Target, a STAS domain-containing protein from Streptomyces: MTERPESSVSTRHDTAADLSVTHRGPVPVVAAAGSLDADNVDELQTALADACASGAAADPSAPFGPRVRTVLDLSGLHFADSSVLHVLLESQRQHRATGKQLVVCGPFRPVVHRLFDVTGTAEFFDLSEDLETALSAAR

Starting nanobody binder (numbered sequentially, not by an antibody scheme): QVQLQESGGGLVQPGGSLRLSCAASGSIVGNHIVGWYRQAPGKQREPVAISLSESATGYAEPVKGRFTISRDNAQNKVYLQMNSLKPEDTAVYYCWLLDLETEERSWGQGTQVTVSS

Predicted structure:
């Protein structure tokens, strides 16, 4: 396995994730690729919390406009376990508490699709089929 | 296979509270996901709340801030505390449990909640 930053930077095949944060206009996009599990999921939690905090503020004087959102793009994940769901629930709670929306997009690889389906959690999240749909969706 | 039985439903006025209980015949353990769904007359069943663990919970948007799911694994119980009830909360409420190891899902028989003045 590889050397790690701060003590564990280089990726291991089973626990490595590549996270990137970009912006599409005012929308932060957090993209995750590789594998997410309990060993590295805290990095995702931090990235989503930062995106929530740094995104445009909800405008209470315009409550009917498009909701301020963060997009989490999981199309590059080929492995995820239930620790990811814990992070998604917490991040959704944080977004909603400030009037914002977390949208999670695919296309989901089969193992990620199955995680949502088996756990019955799909109906608790705002899921989109791909990044462009997530960026263009109405509230 | 776990058998589930809900209780605690009834008739309540708007703004009132109810606490639903769900008794499991077998053990509830840490790898069980539990939750509540509801079905109003003439509508499809919809999610209400889910608990991945004692601290990891999720709620459907219409009930957020008003409902709280909890679990007592030692007593094999799942609860739904329902506050600030509204007429649109009127439905049959179903408890469910998923064993992640076996992928077996169990449903309760349902308990009626009616919110009406």
């Amino acid at each position: 396995m590889t050397e790690r930053p701060e003590s564990s930077v280089s990726t291991r095949h089973d626990t490595a994730a590549d996270l990137s944060v970009t912006h599409r206009g005012p929308v932060p996009v957090v993209a995750a690729a590789g594998s997410l599990d309990a060993d590295n999921v805290d990095e995702l939690q931090t990235a989503l919390a930062d995106a929530c905090a740094s995104g445009a503020a909800a405008d209470p004087s315009a409550p009917f406009g498009p909701r301020v959102r963060t997009v989490l793009d999981l199309s590059g994940l080929h492995f995820a376990d239930s620790s990811v769901l814990h992070v998604l629930l917490e991040s959704q709670r944080q977004h909603r508490a400030t009037g914002k929306q977390l949208v999670v997009c695919g296309p989901f690889r089969p193992v990620v699709h199955r995680l949502f389906d088996v756990t019955g959690t799909a109906e608790f999240f705002d899921l989109s089929e791909d990044l462009e749909t997530a960026l263009s969706a109405a509230r | 296979q776990v058998q589930l039985q809900e209780s605690g439903g009834g008739l309540v006025q708007p703004g009132g509270s109810l606490r639903l209980s769900c008794a499991a015949s077998g053990s509830i353990v840490g790898n069980h996901i539990v939750g509540w769904y509801r079905q109003a007359p003439g509508k499809q069943r919809e999610p209400v709340a889910i608990s991945l663990s004692e601290s990891a919970t999720g709620y459907a948007e219409p009930v957020k801030g008003r409902f709280t799911i909890s679990r007592d694994n030692a007593q094999n119980k799942v609860y739904l505390q329902m506050n600030s009830l509204k007429p649109e909360d009127t439905a049959v409420y179903y408890c469910w449990l998923l064993d992640l190891e076996t992928e077996e899902r169990s449903w309760g028989q349902g308990t009626q909640v009616t919110v009406s003045s």

All structures and binding effects described here were predicted by computation, and none was measured.

## Round 1

The p.Ser53Asp + p.Leu98Asn variant's engagement with the target likely intensified, and it replaced the starting design as the reference. In the binder's CDR2, Ser53 had only grazed target His86, whereas Asp53 hydrogen-bonded to it. In CDR3, Leu98 had rested against target Val118 and Thr119, and Asn98 hydrogen-bonded to their backbone. Binder Glu61 also gained a salt bridge with target Arg67, while binder Arg105 lost its bond to the backbone of target Val118. Better pairing of polar groups plausibly helped, although neither replacement was tested alone.

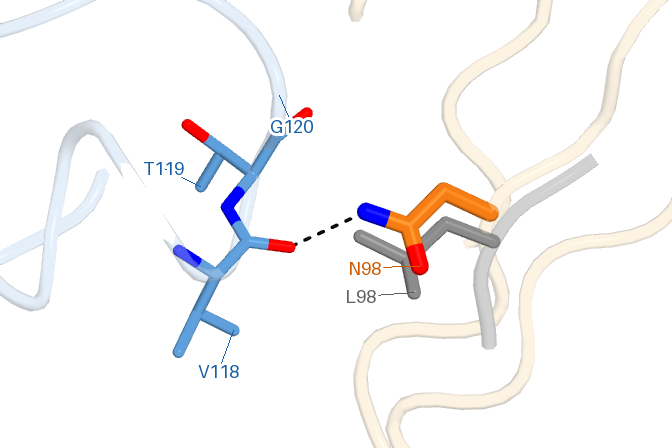
Close-up of p.Leu98Asn with target Val118, Thr119 and Gly120, showing the old side chain in gray, the new one in orange and target residues in blue. Dashes in these pictures mark polar contacts in a single prediction; some don't hold up in repeat predictions, and the text doesn't count them.

## Round 2

In terms of binding, p.Tyr59Phe + p.Asn98Ser presumably made the binder inferior to the reference, and the pair was dropped. Binder residue 59 kept its hydrogen bond to target Arg96, which came from its main chain and needed no hydroxyl. Ser98 still bonded to the backbone of target Val118 but no longer to Thr119, perhaps because serine has a shorter reach than asparagine.

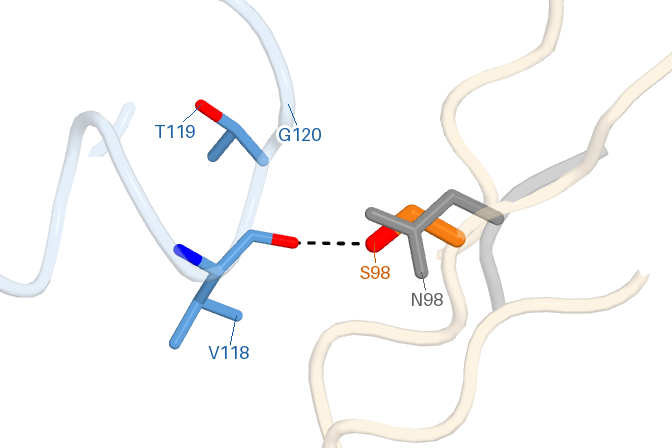
The p.Asn98Ser replacement beside target Val118, Thr119 and Gly120.

## Round 3

For p.Ile50Glu + p.Asp53Ala + p.Ala56Tyr + p.Gly58Arg, much weaker binding was computed, and the reference stood. The variant could not be placed reliably on the target, so its contacts were unknown. In the reference, binder Ile50 lay against target Thr121 and Phe124, Gly58 skimmed target Leu89 and Phe124, and Asp53 and Ala56 met target His86. Charged side chains may have been poorly suited to the largely nonpolar surface around Phe124, and alanine could not supply the hydrogen bond of Asp53.

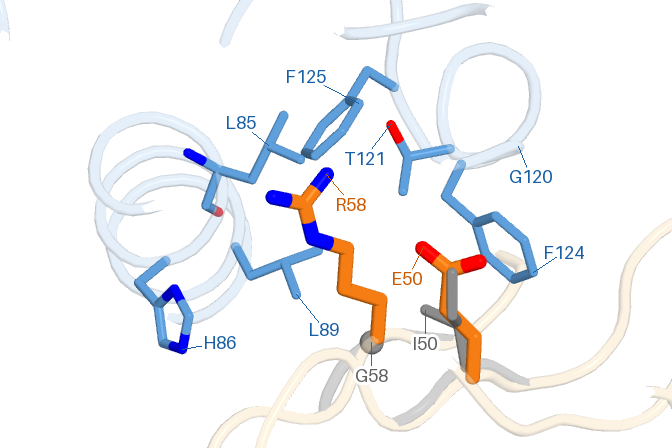
The p.Ile50Glu + p.Gly58Arg replacements laid onto the earlier pose, with target Leu85, His86, Leu89, Thr121 and Phe124.

## Round 4

The combination p.Gly30Asp + p.Ile33Val + p.Ser55Thr was predicted to render the binder more potent, and it became the reference. In the binder's CDR1, the smaller Val33 kept the contact that isoleucine had made with target Thr119, while residue 30 had no lasting contact in either form. Thr55 came just within reach of target His86, which serine had not steadily touched. These small differences did not explain the gain.

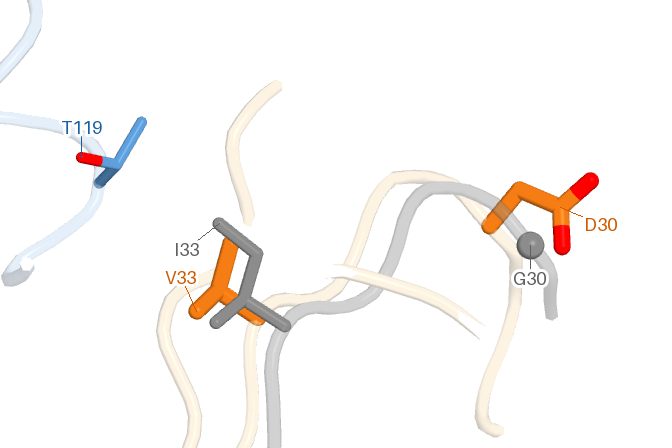
The p.Ile33Val + p.Gly30Asp replacements with target Thr119.

## Round 5

With p.Val33Ile + p.Ala56Ser + p.Asn98Leu, engagement with the target likely faded sharply, and the variant was discarded. Binder residues 33 and 56 stayed against target Thr119 and His86, respectively. Leu98 leaned on target Val118 and Thr119 but could not reproduce asparagine's hydrogen bond to the Val118 backbone, although binder Arg105 gained one there. The salt bridge from binder Glu61 to target Arg67 disappeared, as did contacts of binder Tyr37 and Trp96 with target Phe124 and Gly120, suggesting a wider loosening.

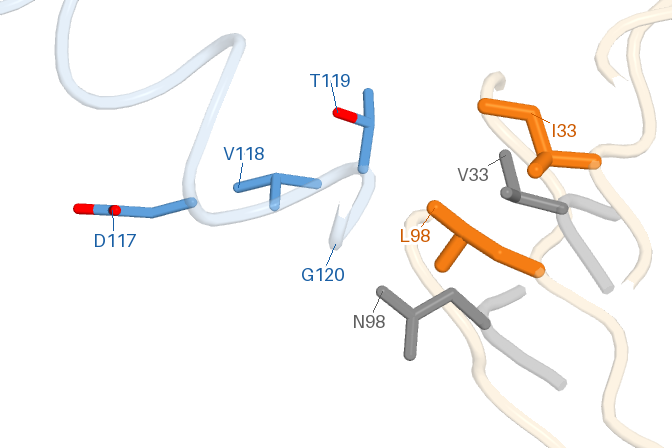
The p.Asn98Leu + p.Val33Ile replacements with target Asp117 to Gly120.

## Round 6

As a binder, the p.Val33Thr + p.Ile50Val + p.Ala56Tyr variant was presumably far inferior to the reference, which was retained. Thr33 still met target Thr119, and Tyr56, like alanine, lay against target His86. Val50, a carbon smaller than isoleucine, kept target Phe124 but no longer reached Thr121. Looser packing there may have contributed, as may the added polarity at binder position 33 or the bulk at 56.

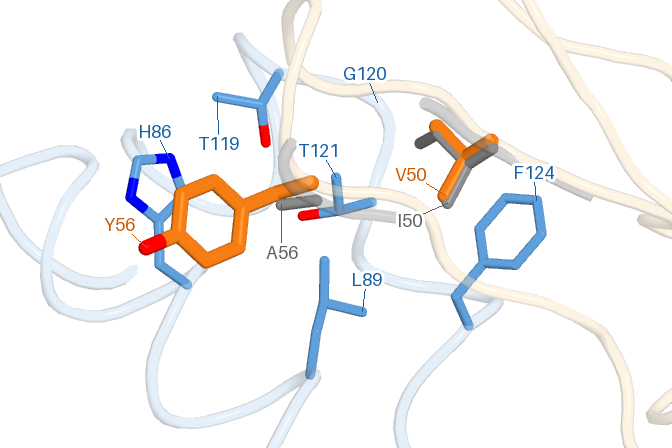
The p.Ile50Val + p.Ala56Tyr replacements with target His86, Leu89, Thr121 and Phe124.

## Round 7

Computed binding for p.Val29Ser + p.Ala56Leu + p.Leu100Met was much weaker, and none was kept. Binder residue 29 made no steady contact before or after. Leu56 added target Leu89 to alanine's contact with His86, while Met100 only brushed target Val118 and Thr119, where Leu100 had been seated. Flexible methionine may have fitted that patch less well than branched leucine, and the added contact at 56 did not rescue the variant.

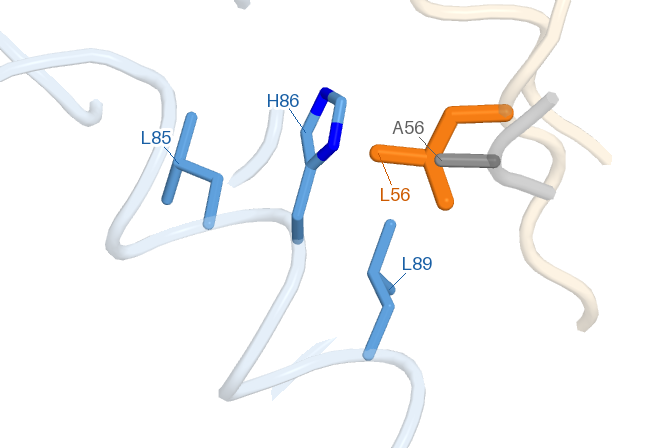
The p.Ala56Leu replacement with target Leu85, His86 and Leu89.

## Round 8

The set p.Ile50Trp + p.Ala56Glu + p.Gly58Leu + p.Trp96Leu was predicted to render the binder far less potent, and it was rejected. No dependable model of the complex emerged. Binder Ile50 and Gly58 had both faced target Phe124, and Ala56 had adjoined target His86, so enlarging them together may have crowded the interface. The variant also gave up the binder Trp96 ring that had covered target Thr119 and Gly120.

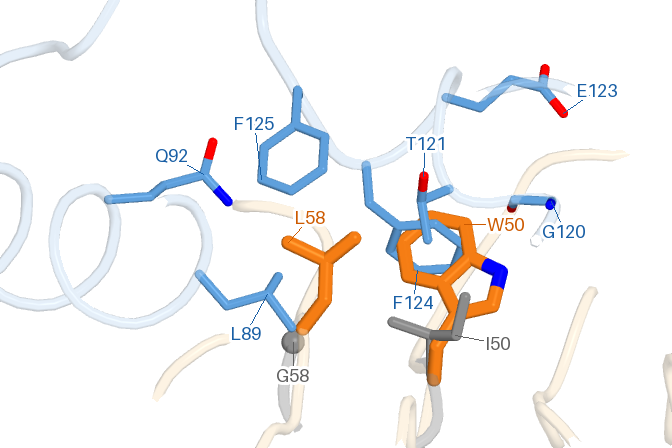
The p.Ile50Trp + p.Gly58Leu replacements laid onto the earlier pose, with target Leu89, Gln92, Thr121 and Phe124.

## Round 9

The p.Leu52His + p.Thr57Ile + p.Tyr59Trp variant's hold on the target likely weakened greatly, leaving the reference in place. Binder Leu52 had spanned target Leu85, His86 and Leu89, but His52 lost Leu89, possibly because a polar ring suited this leucine-rich patch poorly. Ile57 remained at the edge of target Leu89 and brushed Arg93, while Trp59 kept its main-chain bond and spread over target Arg93 and Arg96. Losses elsewhere included the hydrogen bond from binder Tyr37 to target Glu123.

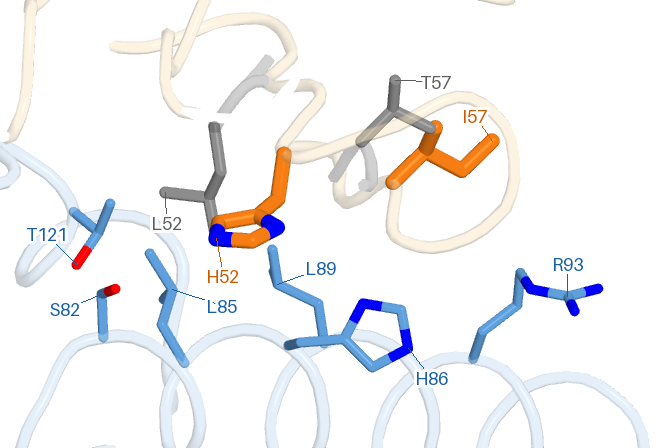
The p.Leu52His + p.Thr57Ile replacements with target Leu85, His86, Leu89 and Arg93.

## Round 10

For target binding, p.Ile50Ser + p.Gly58Val + p.Glu103Phe + p.Arg105Gly presumably left the design far below the reference, and it was set aside. Its position on the target was uncertain, so only the earlier contacts offered clues. Binder Glu103 had formed a salt bridge with target Arg114, and Arg105 had bonded to the backbone of target Asp117, roles that neither new side chain could fill. Serine also offered little to replace the nonpolar contact of binder Ile50 with target Thr121 and Phe124.

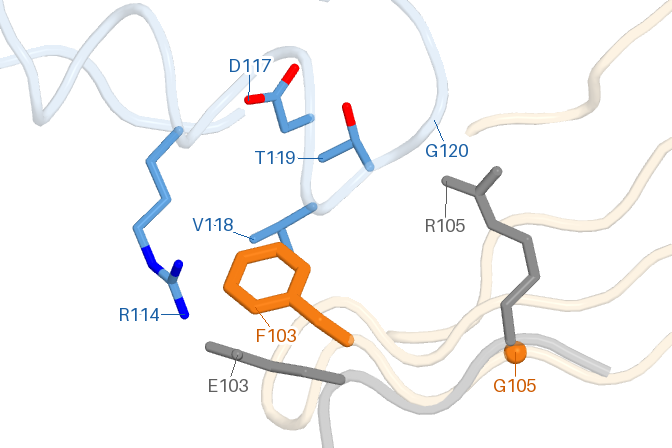
The p.Glu103Phe + p.Arg105Gly replacements laid onto the earlier pose, with target Arg114, Asp117 and Val118.

## Round 11

Much weaker binding was computed for p.Val33Ile + p.Thr57Ile + p.Gly58Ala + p.Asn98Phe, which was not carried forward. Binder residues 33 and 57 kept their contacts, and Ala58 pressed on target Phe124, which glycine had only skimmed. Phe98 exchanged the hydrogen bond to the backbone of target Val118 for packing against Val118 and Thr119. Binder Tyr59 and Lys64 lost their interactions with target Arg96, and Glu61 its salt bridge with target Arg67, so the added bulk may have disturbed the wider fit.

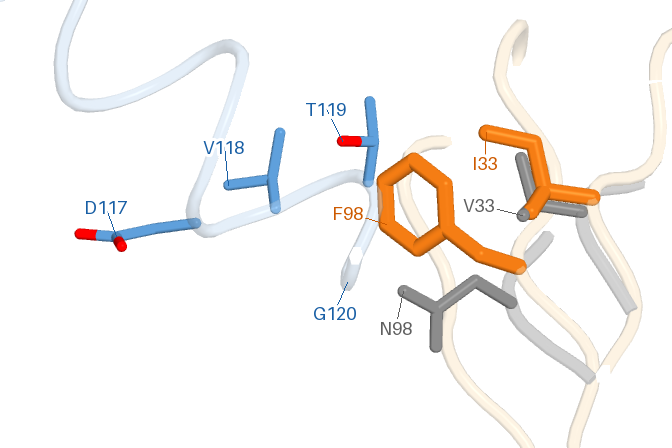
The p.Asn98Phe + p.Val33Ile replacements with target Asp117 to Gly120.

## Round 12

The pair p.Thr102Glu + p.Glu104Thr was predicted to leave the binder about as potent as before, and the reference was unchanged. Neither CDR3 position held a steady target contact in either form, which probably explained the tolerance for moving a charge. Elsewhere, binder Trp96 gained contact with target Phe124, and binder Arg105 lost its bond to target Asp117.

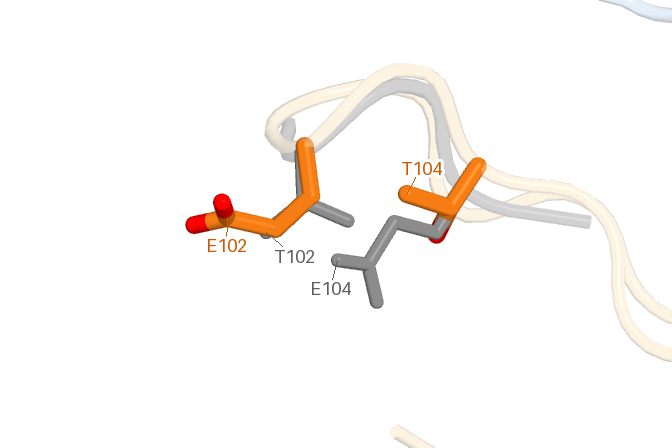
The p.Thr102Glu + p.Glu104Thr replacements, with no target residue near enough to draw.

## Round 13

The p.Gly58Val + p.Glu103Asp variant's engagement likely fell steeply, and both replacements were dropped. Binder Asp103 preserved the salt bridge with target Arg114 but lacked glutamate's contact with Val118. Val58 bore directly on target Leu89 and Phe124, and the binder shifted. Its Leu52 reached target Thr119, but its Tyr37 lost target Glu123 and Phe124, and its Ile50 lost target Thr121. A side chain in place of glycine may have pushed the binder out of its seat, although the shorter acid could also have mattered.

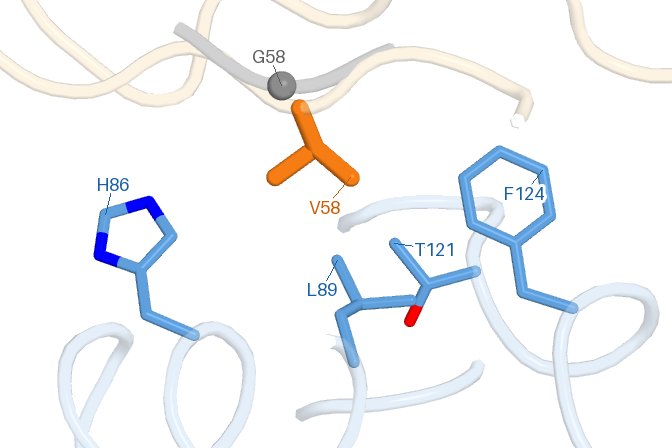
The p.Gly58Val replacement, with the old binder laid onto the new pose, beside target His86, Leu89, Thr121 and Phe124.

## Round 14

In binding terms, p.Gly58Trp + p.Glu103Trp presumably made the design greatly inferior to the reference, which stayed. No trustworthy bound arrangement was obtained. Judging from the reference, tryptophan probably had too little room where binder Gly58 approached target Leu89 and Phe124. At binder position 103, it removed the charge that had paired with target Arg114.

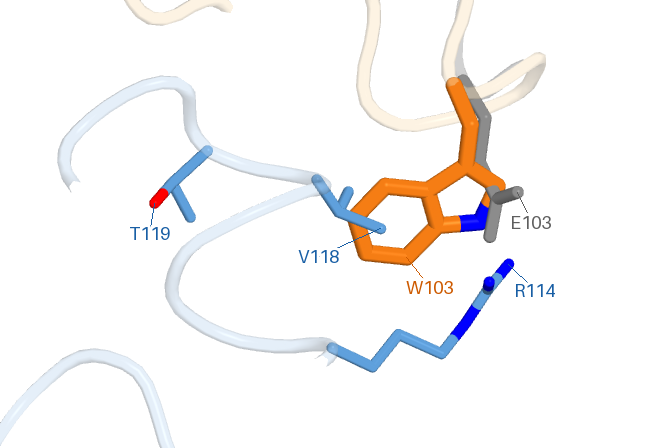
The p.Glu103Trp replacement laid onto the earlier pose, with target Arg114, Val118 and Thr119.

## Round 15

For p.Val29Thr + p.Thr57Phe + p.Trp96Asn + p.Glu104Thr, tighter binding was computed, and this variant became the reference. Binder residues 29 and 104 remained without steady contacts, and Phe57, like threonine, only grazed target Leu89. Binder Asn96 gave up tryptophan's contact with target Thr119 and Gly120, while binder Tyr37 moved its hydrogen bond from target Glu123 to the Gly120 backbone. Asn98 now rested on target Thr119 without bonding to Val118. Removing the large ring may have opened Gly120 to Tyr37, but no single replacement could be credited.

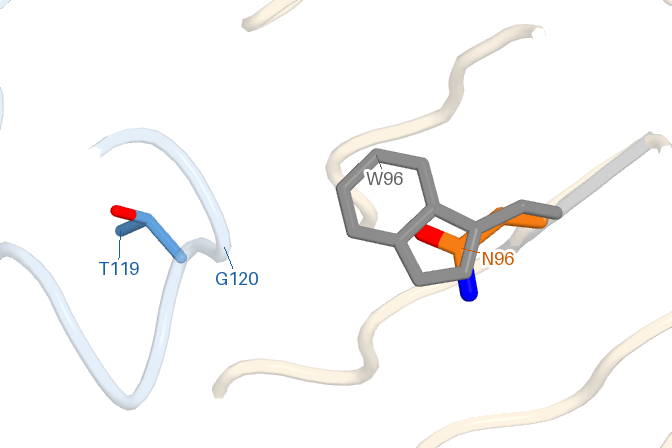
The p.Trp96Asn replacement with target Thr119 and Gly120.

## Round 16

The reversions p.Asn98Leu + p.Thr104Glu were predicted to render the binder much less potent and were not kept. Leu98 touched target Thr119 as asparagine had, and residue 104 still lacked a steady contact. However, binder Val33 lost target Thr119, and binder Tyr37 lost target Gly120 and Phe124. Leucine was the likelier cause, given its place in the interface. Because Asn98 no longer bonded to the target backbone in this reference, its advantage may have lain partly in how it fitted among its neighbors.

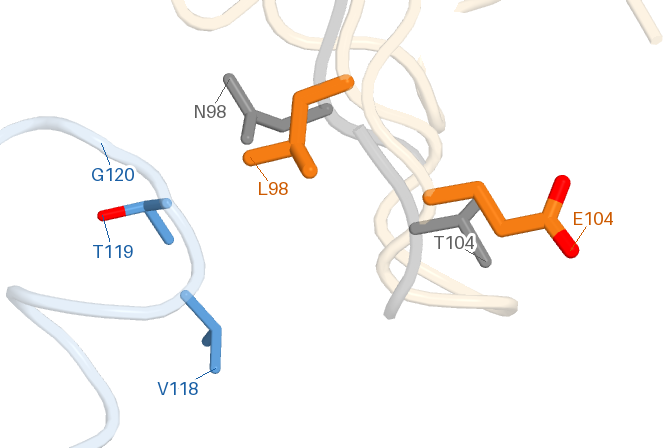
The p.Asn98Leu + p.Thr104Glu replacements with target Val118, Thr119 and Gly120.

## Round 17

With p.Val33Ile + p.Phe57Thr + p.Asn98Val, engagement with the target likely faded, and the reference was kept. Binder residues 33 and 98 both stayed against target Thr119, and residue 57 remained marginal at target Leu89. Binder Leu100, however, lost its seat on target Val118 and Thr119. The new branched side chains around Thr119 may have displaced it.

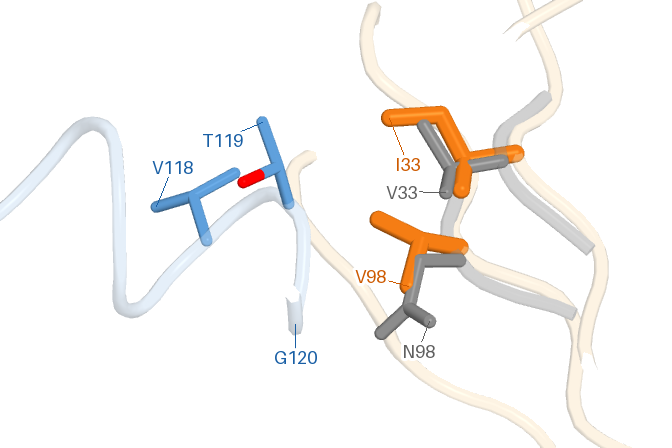
The p.Asn98Val + p.Val33Ile replacements with target Val118, Thr119 and Gly120.

## What the predictions favored

The best design was that of round 15, which had a confidently modelled interface and was predicted to bind far better than the start. It carried p.Val29Thr + p.Gly30Asp + p.Ile33Val + p.Ser53Asp + p.Ser55Thr + p.Thr57Phe + p.Trp96Asn + p.Leu98Asn + p.Glu104Thr.

Final sequence: QVQLQESGGGLVQPGGSLRLSCAASGSITDNHVVGWYRQAPGKQREPVAISLDETAFGYAEPVKGRFTISRDNAQNKVYLQMNSLKPEDTAVYYCNLNDLETETRSWGQGTQVTVSS

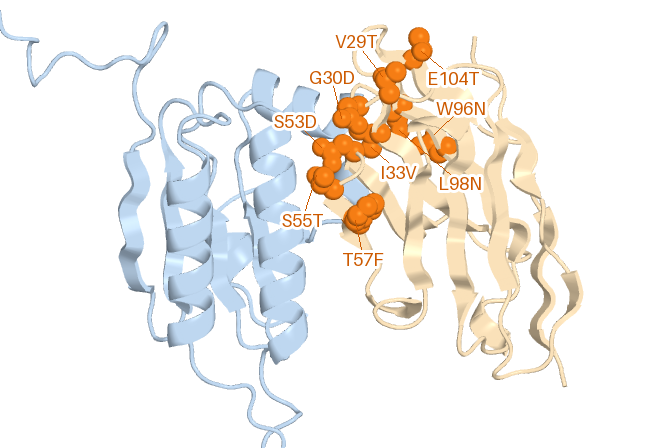
The whole final complex, with the target in pale blue, the binder in pale orange and side chains that differ from the start as orange spheres.

The predictions favored medium-sized aliphatic binder side chains against the target's helices: Ile50 on target Thr121 and Phe124, Leu52 on target Leu85, His86 and Leu89, and Val33 and Leu100 around target Thr119. The binder's framework added Tyr37 and Pro47 against target Phe124. Polar partners completed the interface, with binder Asp53, Glu61 and Glu103 paired to target His86, Arg67 and Arg114, respectively. Binder Tyr37 and Arg105 bonded to the target backbone, and the main chain of binder Tyr59 to target Arg96.

At binder position 98, designs with the small amide of asparagine were favored over those with serine, valine, leucine or phenylalanine. Positions 56 and 58 fared best as alanine and glycine, whereas 96 did not need a large ring. The predictions argued against adding a side chain at 58, changing the size or polarity of Ile50, and shortening or removing the acid at 103. Since every round combined replacements, these preferences remained inferences from recurring patterns.